# Reading an antibody interface through its mutants

The target is a DUF4160 domain-containing protein from Desulfovibrionaceae, possibly just one domain of it.

Target sequence: MLVSGEKLISPTIHRINKIKISLNANDHNSPHIHVVSPDFIVLINIRTCEVFKGQARAAQLNDVLSWVKENQEWLLEEWEKRGK

Starting antibody Fv, numbered sequentially along each chain: VH: QVQLTESGPGLVAPSQSLSITCTVSGFSLTKFRMHWVRQPPGKGLEWLVVIYTEGDTDYNSALKSRLSISKDNSKSQVFLKMNSLQTDDTAMYYCARGVTMGYWGQGTTLTVSS VL: DIELTQSPATLSVTPGDSVSLSCRASQSVYLDLHWYQQKSHESPRLLIKYASVRESGIPSRFSGSGSGTDFTLSINSVETEDFGMYFCQQSKSEQPTFGGGTKLEIK

Predicted structure:
Amino acid sequence: MLVSGEKLISPTIHRINKIKISLNANDHNSPHIHVVSPDFIVLINIRTCEVFKGQARAAQLNDVLSWVKENQEWLLEEWEKRGK
Amino acid sequence: QVQLTESGPGLVAPSQSLSITCTVSGFSLTKFRMHWVRQPPGKGLEWLVVIYTEGDTDYNSALKSRLSISKDNSKSQVFLKMNSLQTDDTAMYYCARGVTMGYWGQGTTLTVSS
Amino acid sequence: DIELTQSPATLSVTPGDSVSLSCRASQSVYLDLHWYQQKSHESPRLLIKYASVRESGIPSRFSGSGSGTDFTLSINSVETEDFGMYFCQQSKSEQPTFGGGTKLEIK
């Protein structure tokens, strides 16, 4: 679903091979990212760095989870910018 | 390598103003919020103020009338001003980075002598 | 302001003991509760963020639990370098606040 450009939709903020990571600017829930690949879709909570929606094998998520943990503070800052 | 370093006058007379500087390296002030936190000798931590990445601020409501924060992104410096100093403003003053305050400077001591 | 009450004020233990430190918030802070260690003459060090997430480089003997208003920092088998002050801090509100601290000291 497309939303207007006034409250920006989440473009891809990072890629790991074919995995796309994006922030949802219009979401009022806990800070989270969308992680989309040809094989799976999951949502990861930025505070806990854990998957809370969707399913994927641990091996498919290792690099993503490492990247999220390493970039958590930046992701939290970007989340707040998009919620304004 | 992330580093934060506070610098200030050390000793100040009552009723005067404090100006202290946090100089940072290893990251850009456009990417992370910055806090000032103080600690009176032998006591706990008191949050003072935050400056957000885009320049907005929030102040400790009890101290807001006396506090001012600003930054210079190009010089990697964050500035704290506090007016009308009293002896109970004597404390260690720290700057800290981030939503979760994961990086702290070593602090700079302010003594307000009566 | 959201008040954080830490208890006990002081814990006297022998290295090897396991301890729990309490932090209680005056209103719900959800998971926005963090734990810091401060040794004598040092800056605070972040240990646990968001109630239970260990900061990188923090030994696994440190763990956190809780949500809402009641939070616990646990240290399994205290080591000599663990003695010092422990503070909780909430970031739920735009007015972050710290607890009064718990002193962990050698018996």
């Amino acid at each position: 679903m497309l939303v207007s450009g006034e409250k920006l939709i989440s473009p891809t903020i990072h890629r790991i091979n074919k995995i796309k990571i994006s922030l949802n600017a219009n979401d009022h829930n806990s800070p989270h990212i969308h992680v989309v690949s040809p094989d799976f879709i999951v949502l990861i909570n930025i505070r806990t760095c854990e998957v809370f929606k969707g399913q994927a094998r641990a091996a498919q998520l290792n690099d993503v989870l490492s990247w999220v943990k390493e970039n958590q503070e930046w992701l939290l800052e970007e989340w707040e910018k998009r919620g304004k | 390598q992330v580093q934060l370093t506070e610098s200030g006058p050390g000793l100040v007379a009552p009723s005067q103003s404090l100006s202290i500087t946090c100089t940072v390296s290893g990251f850009s002030l456009t990417k992370f919020r910055m806090h000032w936190v103080r600690q009176p000798p032998g006591k706990g931590l008191e949050w003072l103020v935050v400056i957000y990445t885009e320049g907005d601020t929030d102040y400790n409501s009890a101290l807001k009338s006396r506090l001012s924060i600003s930054k210079d992104n190009s010089k990697s410096q964050v500035f704290l001003k506090m007016n009308s100093l009293q002896t109970d403003d004597t404390a260690m003053y720290y700057c800290a980075r981030g939503v979760t305050m994961g990086y702290w400077g070593q602090g700079t001591t302010l003594t307000v002598s009566s | 302001d959201i008040e954080l009450t830490q208890s006990p004020a002081t814990l006297s233990v022998t290295p090897g003991d396991s301890v729990s430190l309490s932090c209680r918030a005056s209103q719900s802070v959800y998971l926005d509760l963090h734990w810091y260690q401060q040794k004598s003459h040092e800056s605070p060090r972040l240990l646990i963020k968001y109630a239970s997430v260990r900061e990188s480089g923090i030994p696994s003997r440190f763990s956190g639990s809780g949500s809402g208003t009641d939070f616990t920092l646990s240290i399994n088998s205290v080591e000599t370098e663990d003695f010092g002050m422990y503070f909780c801090q909430q970031s739920k509100s735009e007015q972050p606040t710290f607890g009064g601290g718990t002193k962990l000291e050698i018996k």

Every structure and binding effect here is a model's prediction, and none has been measured.

## The light-chain CDR-L1 loop

In the computational model, does light-chain Asp32→Tyr tighten or loosen the complex?

Prediction: It loosens the complex greatly. In the starting design, our working design for now, this CDR-L1 aspartate forms a salt bridge with the target's loop residue Arg47. Tyrosine is bulkier and has no negative charge to offer the arginine, which probably explains why the model can no longer place the antibody reliably.

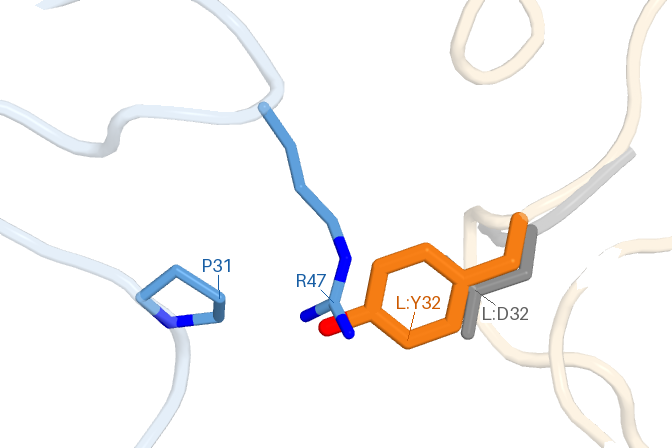
Light-chain Asp32→Tyr overlaid on the earlier pose near target Pro31 and Arg47, with the old side chain gray, the new one orange and target residues blue. Dashes in these pictures mark polar contacts in a single prediction; the discussion ignores those that don't recur across predictions.

How does heavy-chain Asp56→Tyr + light-chain Asp32→Tyr change predicted binding?

Prediction: It erodes binding severely. Heavy-chain Asp56, in CDR-H2, has no consistent contact with the target, while the light-chain substitution again removes the partner of target Arg47. That substitution is damaging enough alone, so we learn only that the extra tyrosine fails to rescue it.

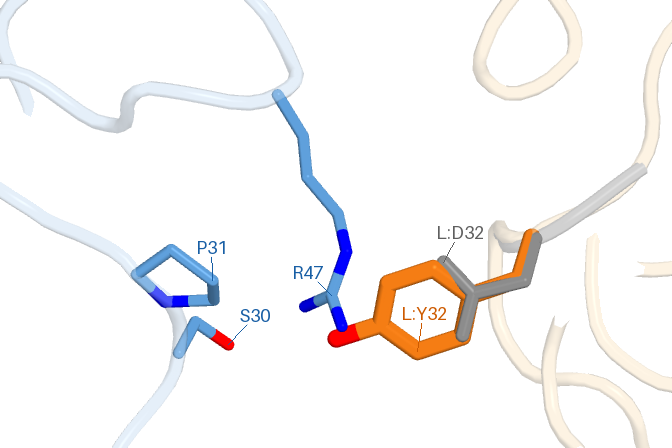
Light-chain Asp32→Tyr overlaid on the earlier pose, with target Ser30, Pro31 and Arg47.

## Around target Gln72, Trp74 and Leu76

Is heavy-chain Lys31→Tyr + light-chain Lys49→Asn expected to increase affinity?

Prediction: No; a large decrease is expected. Heavy-chain Lys31, in CDR-H1, only grazes target Glu77, whereas light-chain Lys49, a framework residue, lies against target Gln72 and hydrogen-bonds to it. Asparagine may be too short to reach, but the mutant has no dependable binding geometry and the two effects cannot be separated.

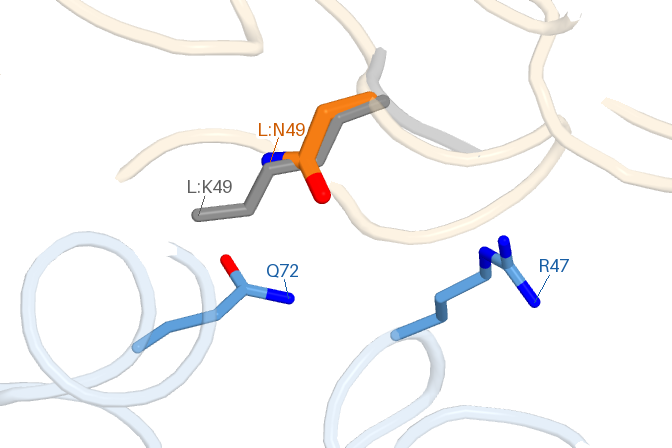
Light-chain Lys49→Asn overlaid on the earlier pose, with target Arg47 and Gln72.

Does heavy-chain Lys31→Arg + light-chain Val53→Ile damage modelled binding?

Prediction: It doesn't; binding is about the same. Heavy-chain Arg31 rests on target Trp74, where the lysine only brushed Glu77. In CDR-L2, light-chain Ile53 sits against target Thr48, firming up valine's glancing contact with Arg47 and Thr48. Heavy-chain Thr53 also settles against target Lys81. Both substitutions preserve side-chain character, but the added contacts bring no clear gain, and neither is kept.

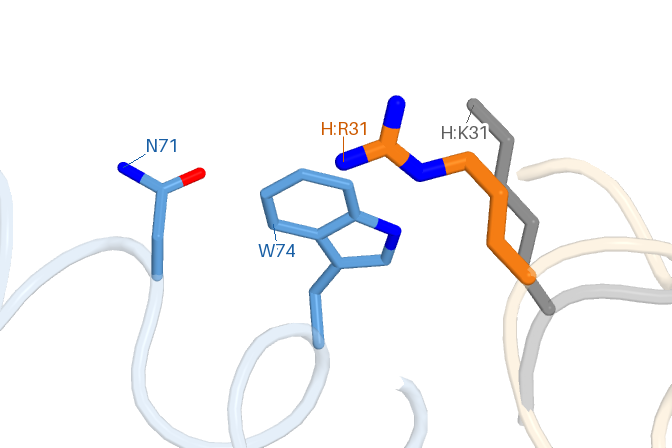
Heavy-chain Lys31→Arg beside target Asn71 and Trp74.

Is heavy-chain Phe32→Tyr predicted to be beneficial, detrimental or neutral?

Prediction: Strongly detrimental. This CDR-H1 phenylalanine nestles against Glu73 and Trp74 on a helical stretch of the target. Tyrosine adds only a hydroxyl, yet the model loses confidence in the complex. The site may have little tolerance for extra length or polarity.

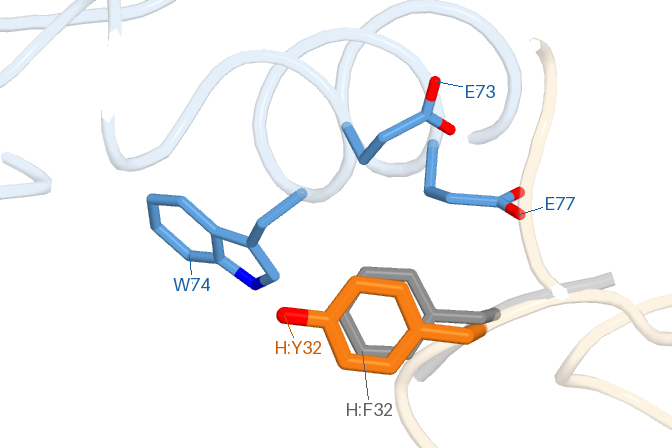
Heavy-chain Phe32→Tyr with target Glu73, Trp74 and Glu77.

What happens to predicted affinity with light-chain Tyr50→Asn?

Prediction: It falls sharply. The CDR-L2 tyrosine lies against both target Arg47 and Leu76, linking the loop and helical parts of the site. A broad ring suits both arginine's flat charged group and leucine's hydrocarbon. Small, polar asparagine probably cannot cover that surface, and no convincing complex emerges.

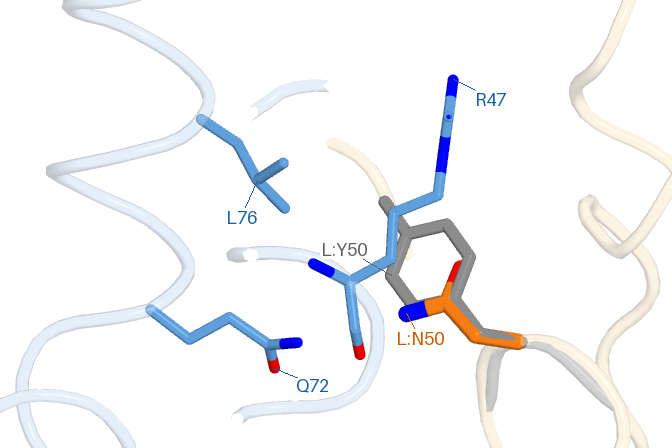
Light-chain Tyr50→Asn overlaid on the earlier pose, with target Arg47, Gln72 and Leu76.

Does heavy-chain Phe32→Gln tighten or loosen the modelled complex?

Prediction: It loosens it considerably, leaving the antibody's position uncertain. Glutamine puts a flexible, polar amide where the ring meets target Glu73 and Trp74. Since it is smaller than phenylalanine, bulk alone is an unlikely explanation, and the spot seems to need a nonpolar surface.

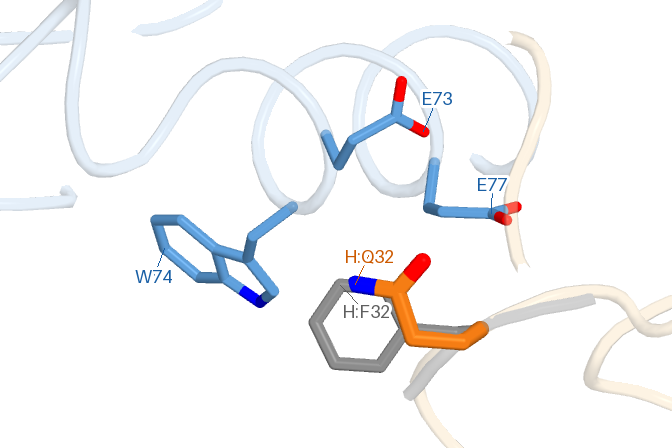
Heavy-chain Phe32→Gln overlaid on the earlier pose, with target Glu73, Trp74 and Glu77.

What does light-chain Lys49→Gln do to predicted binding?

Prediction: It erodes binding badly. Glutamine could in principle replace lysine's hydrogen bond to target Gln72, but the model finds no trustworthy arrangement. Like the earlier asparagine, it is shorter than lysine and uncharged, so reach, positive charge or both may matter on this acidic face of the target.

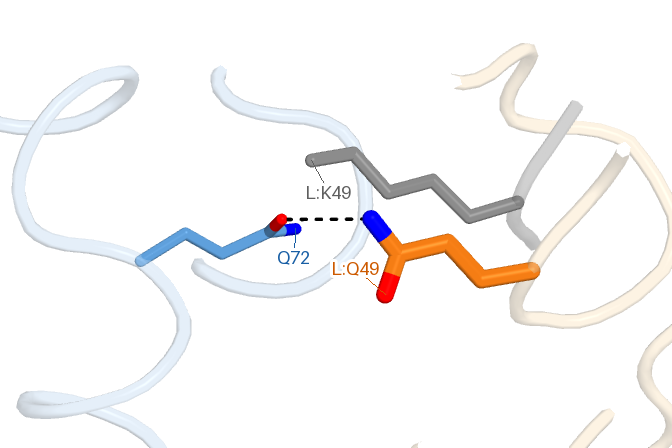
Light-chain Lys49→Gln beside target Gln72.

## CDR-L1 and the heavy-chain loops

Should we expect light-chain Asp32→Pro to raise affinity?

Prediction: No; a steep drop is expected, with no well-defined complex. Proline gives up the salt bridge to target Arg47 and also constrains the loop's backbone. Proline and tyrosine differ greatly in shape yet fare alike, which points to the missing negative charge as their shared problem.

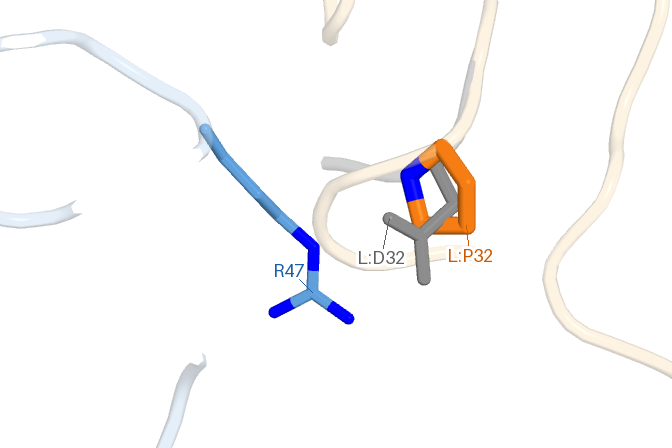
Light-chain Asp32→Pro overlaid on the earlier pose near target Arg47.

Does heavy-chain Phe32→Arg + Thr100→Ser harm binding in the model?

Prediction: It does; binding suffers heavily. Arginine puts a charge where phenylalanine meets target Glu73 and Trp74. In CDR-H3, Thr100 presses against target Glu73 and hydrogen-bonds to it through both backbone and side chain; serine keeps the hydroxyl but lacks the methyl group. Either substitution could be behind the unresolved pose, though the arginine result fits a dislike of polar groups at heavy-chain position 32.

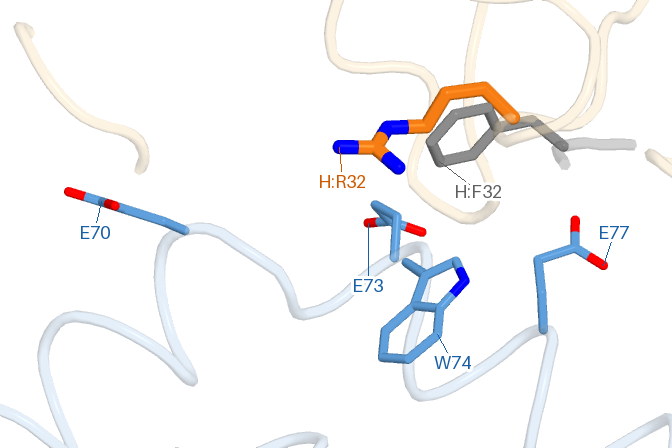
Heavy-chain Phe32→Arg with target Glu70, Glu73, Trp74 and Glu77.

Which label fits the predicted effect of heavy-chain Thr53→Asn + Thr100→Lys: beneficial, detrimental or neutral?

Prediction: Detrimental, by a wide margin. Thr53, in CDR-H2, only skims target Glu77 and Lys81, while Thr100 holds target Glu73 closely. A lysine beside a glutamate sounds attractive, but its long chain may not reproduce threonine's short-range hydrogen bonding. The model cannot settle on a complex, and neither substitution is tested alone.

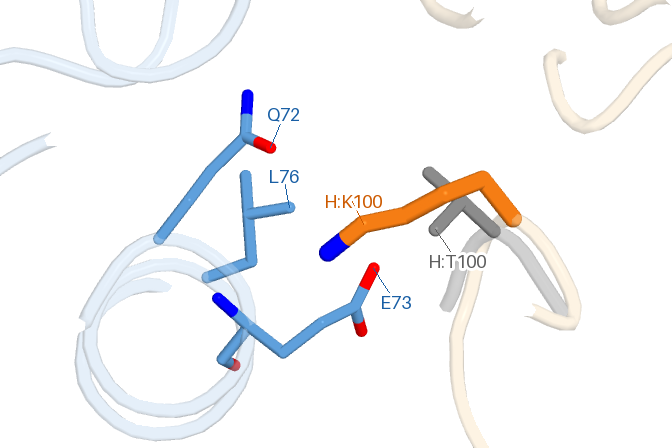
Heavy-chain Thr100→Lys overlaid on the earlier pose, with target Gln72, Glu73 and Leu76.

How does predicted affinity respond to light-chain Tyr30→Ser + Leu31→Glu?

Prediction: It rises, and this mutant becomes the working design. Neither CDR-L1 position makes a lasting contact with the target before or after, so direct contacts don't explain the gain. Two hydrophobic side chains become polar, and a negative charge appears next to light-chain Asp32, which might suit the surroundings of target Arg47. That is conjecture, and the credit belongs to the pair.

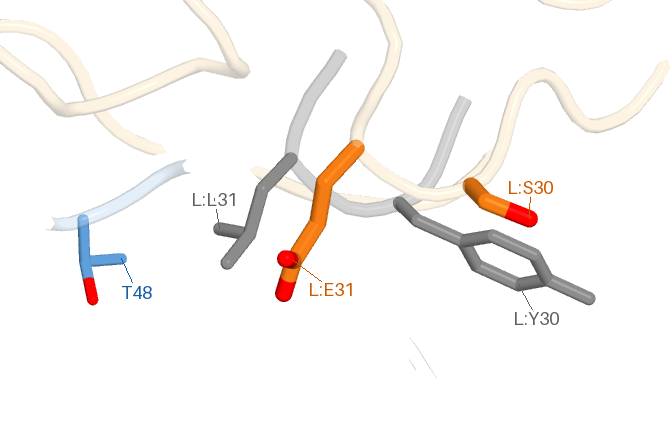
Light-chain Tyr30→Ser + Leu31→Glu with target Thr48.

## Facing target Glu73, Trp74 and Glu77

In the model, does heavy-chain Phe32→Trp + Val99→Thr make the complex tighter or looser?

Prediction: Much looser than the working design. The larger Trp32 still meets target Glu73 but loses Trp74. In CDR-H3, Thr99 keeps valine's backbone hydrogen bond with target Glu73 and adds a side-chain bond, but gives up the packing against Leu76 and Glu77.

The whole pose shifts. Heavy-chain Lys31 loses the contact it has with target Trp74 in the working design. Heavy-chain Arg33 loses its packing and backbone hydrogen bond with target Glu77, picking up packing and a salt bridge with Glu73, while heavy-chain Tyr52 moves against Glu77. The new contacts apparently cannot make up for the original fit, though either substitution could drive the shift.

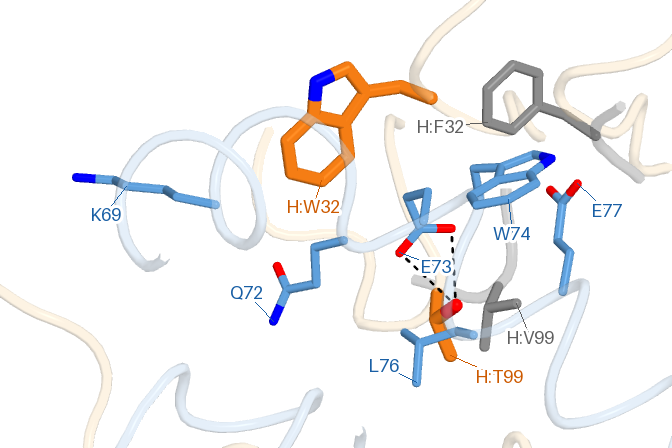
Heavy-chain Phe32→Trp + Val99→Thr with target residues including Glu73, Trp74, Leu76 and Glu77.

How does heavy-chain Phe32→Leu alter predicted binding?

Prediction: It boosts binding, and leucine joins the two light-chain substitutions in the working design. It touches the same target residues as phenylalanine, Glu73 and Trp74, so an aromatic ring is not required. Tyrosine, glutamine, arginine and tryptophan all bring polar groups, extra size or both. Leucine is compact and wholly nonpolar, and plausibly fits the space more comfortably.

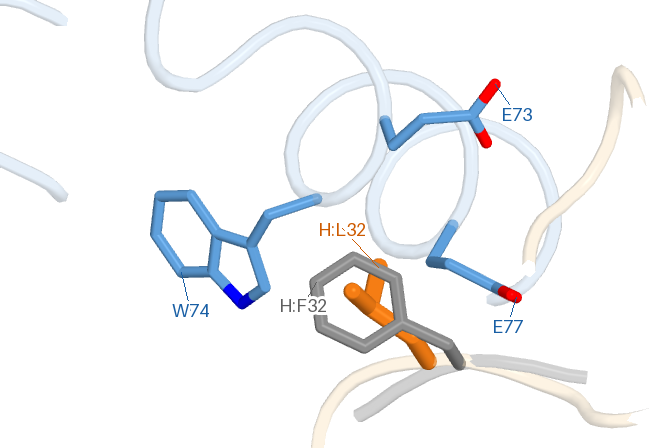
Heavy-chain Phe32→Leu with target Glu73, Trp74 and Glu77.

Is higher affinity expected from heavy-chain Arg33→Gly + light-chain Asp32→Pro?

Prediction: No; affinity is expected to be far lower. Arg33, in CDR-H1, forms salt bridges with target Glu77 and Glu80, as well as packing and a backbone hydrogen bond with Glu77. Glycine has no side chain to do that work, and proline removes the pairing with target Arg47. No credible pose remains, but the proline is already very damaging alone in the starting design, so glycine's share is unknown.

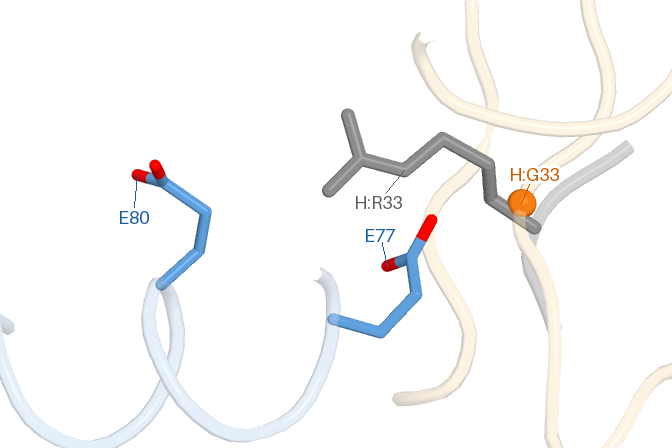
Heavy-chain Arg33→Gly with target Glu77 and Glu80.

Does heavy-chain Leu32→Tyr + light-chain Tyr50→Phe hurt modelled binding?

Prediction: It does; binding suffers, though the complex stays defined. Heavy-chain Tyr32 retains target Glu73 but loses Trp74, and heavy-chain Val99 slips away from target Glu77. Light-chain Phe50 still covers target Arg47 and Leu76, suggesting that the ring supplies those contacts. The losses and the earlier tyrosine mutant point toward the heavy-chain substitution, but a cost from the missing light-chain hydroxyl cannot be excluded.

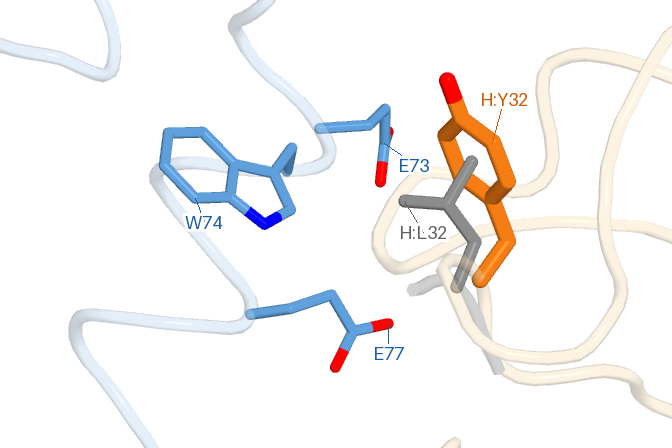
Heavy-chain Leu32→Tyr with target Glu73, Trp74 and Glu77.

Does the model rate heavy-chain Arg33→Lys + Gly98→Lys as beneficial, detrimental or neutral?

Prediction: Highly detrimental, with no clear docking position. Lys33 keeps the positive charge but lacks arginine's forked tip, which is well suited to engaging target Glu77 and Glu80 together. Gly98, in CDR-H3, only just reaches target Glu73, and a long side chain there could crowd the interface or distort the loop. Whichever is responsible, more positive charge is no guarantee against an acidic surface.

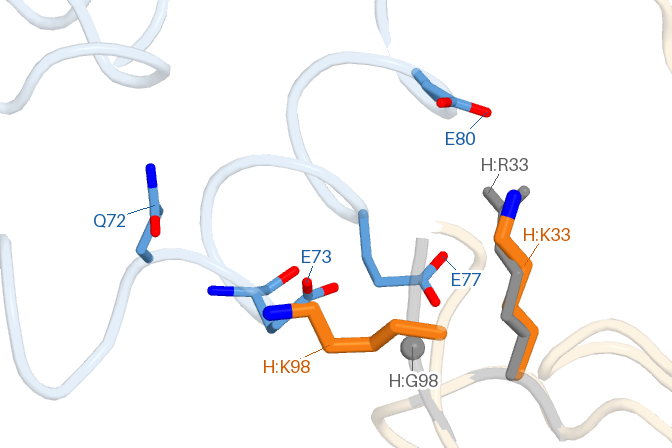
Heavy-chain Arg33→Lys + Gly98→Lys overlaid on the earlier pose, with target Gln72, Glu73, Glu77 and Glu80.

## What the target wants from a binder

The best design carries heavy-chain Phe32→Leu and light-chain Tyr30→Ser + Leu31→Glu. It is predicted to bind far better than the starting antibody, and its interface is modelled with confidence.

Final sequence: VH: QVQLTESGPGLVAPSQSLSITCTVSGFSLTKLRMHWVRQPPGKGLEWLVVIYTEGDTDYNSALKSRLSISKDNSKSQVFLKMNSLQTDDTAMYYCARGVTMGYWGQGTTLTVSS VL: DIELTQSPATLSVTPGDSVSLSCRASQSVSEDLHWYQQKSHESPRLLIKYASVRESGIPSRFSGSGSGTDFTLSINSVETEDFGMYFCQQSKSEQPTFGGGTKLEIK

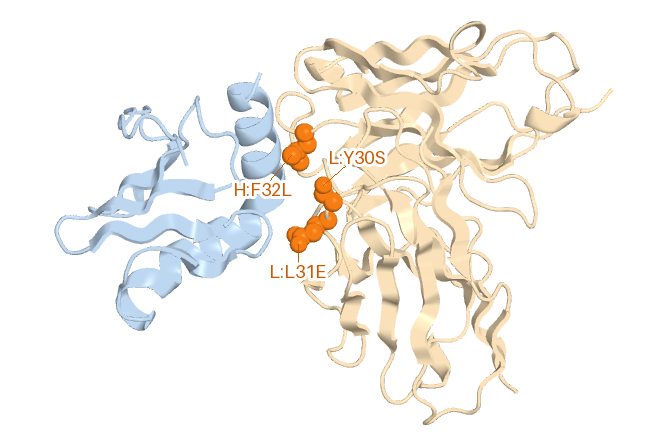
The final complex, with the target pale blue, the antibody pale orange and side chains that differ from the start as orange spheres.

On the heavy chain, the predictions favor a compact nonpolar residue at position 32, with leucine the best tried against target Glu73 and Trp74. They also support keeping Arg33 for target Glu77 and Glu80, Val99 for Leu76 and Glu77, and Thr100 for hydrogen bonding to Glu73, although these three change only in paired substitutions. At the edges of the final interface, heavy-chain Lys31 rests on target Trp74, Thr53 contacts Glu77 and hydrogen-bonds to Lys81, and Glu54 forms a salt bridge with that same target lysine.

On the light chain, the predictions favor acidic Asp32 opposite target Arg47, long and positive Lys49 at Gln72, and an aromatic ring at position 50 across Arg47 and Leu76. Light-chain Val53 adds packing against target Thr48, and the polar Ser30 and Glu31 pair helps without steady contact.

The predictions argue against polar or oversized residues at heavy-chain position 32, removing the charge at light-chain positions 32 or 49, and replacing the light-chain Tyr50 ring with a small polar group. Above all, they favor preserving the existing fit over adding contacts or charges that displace it.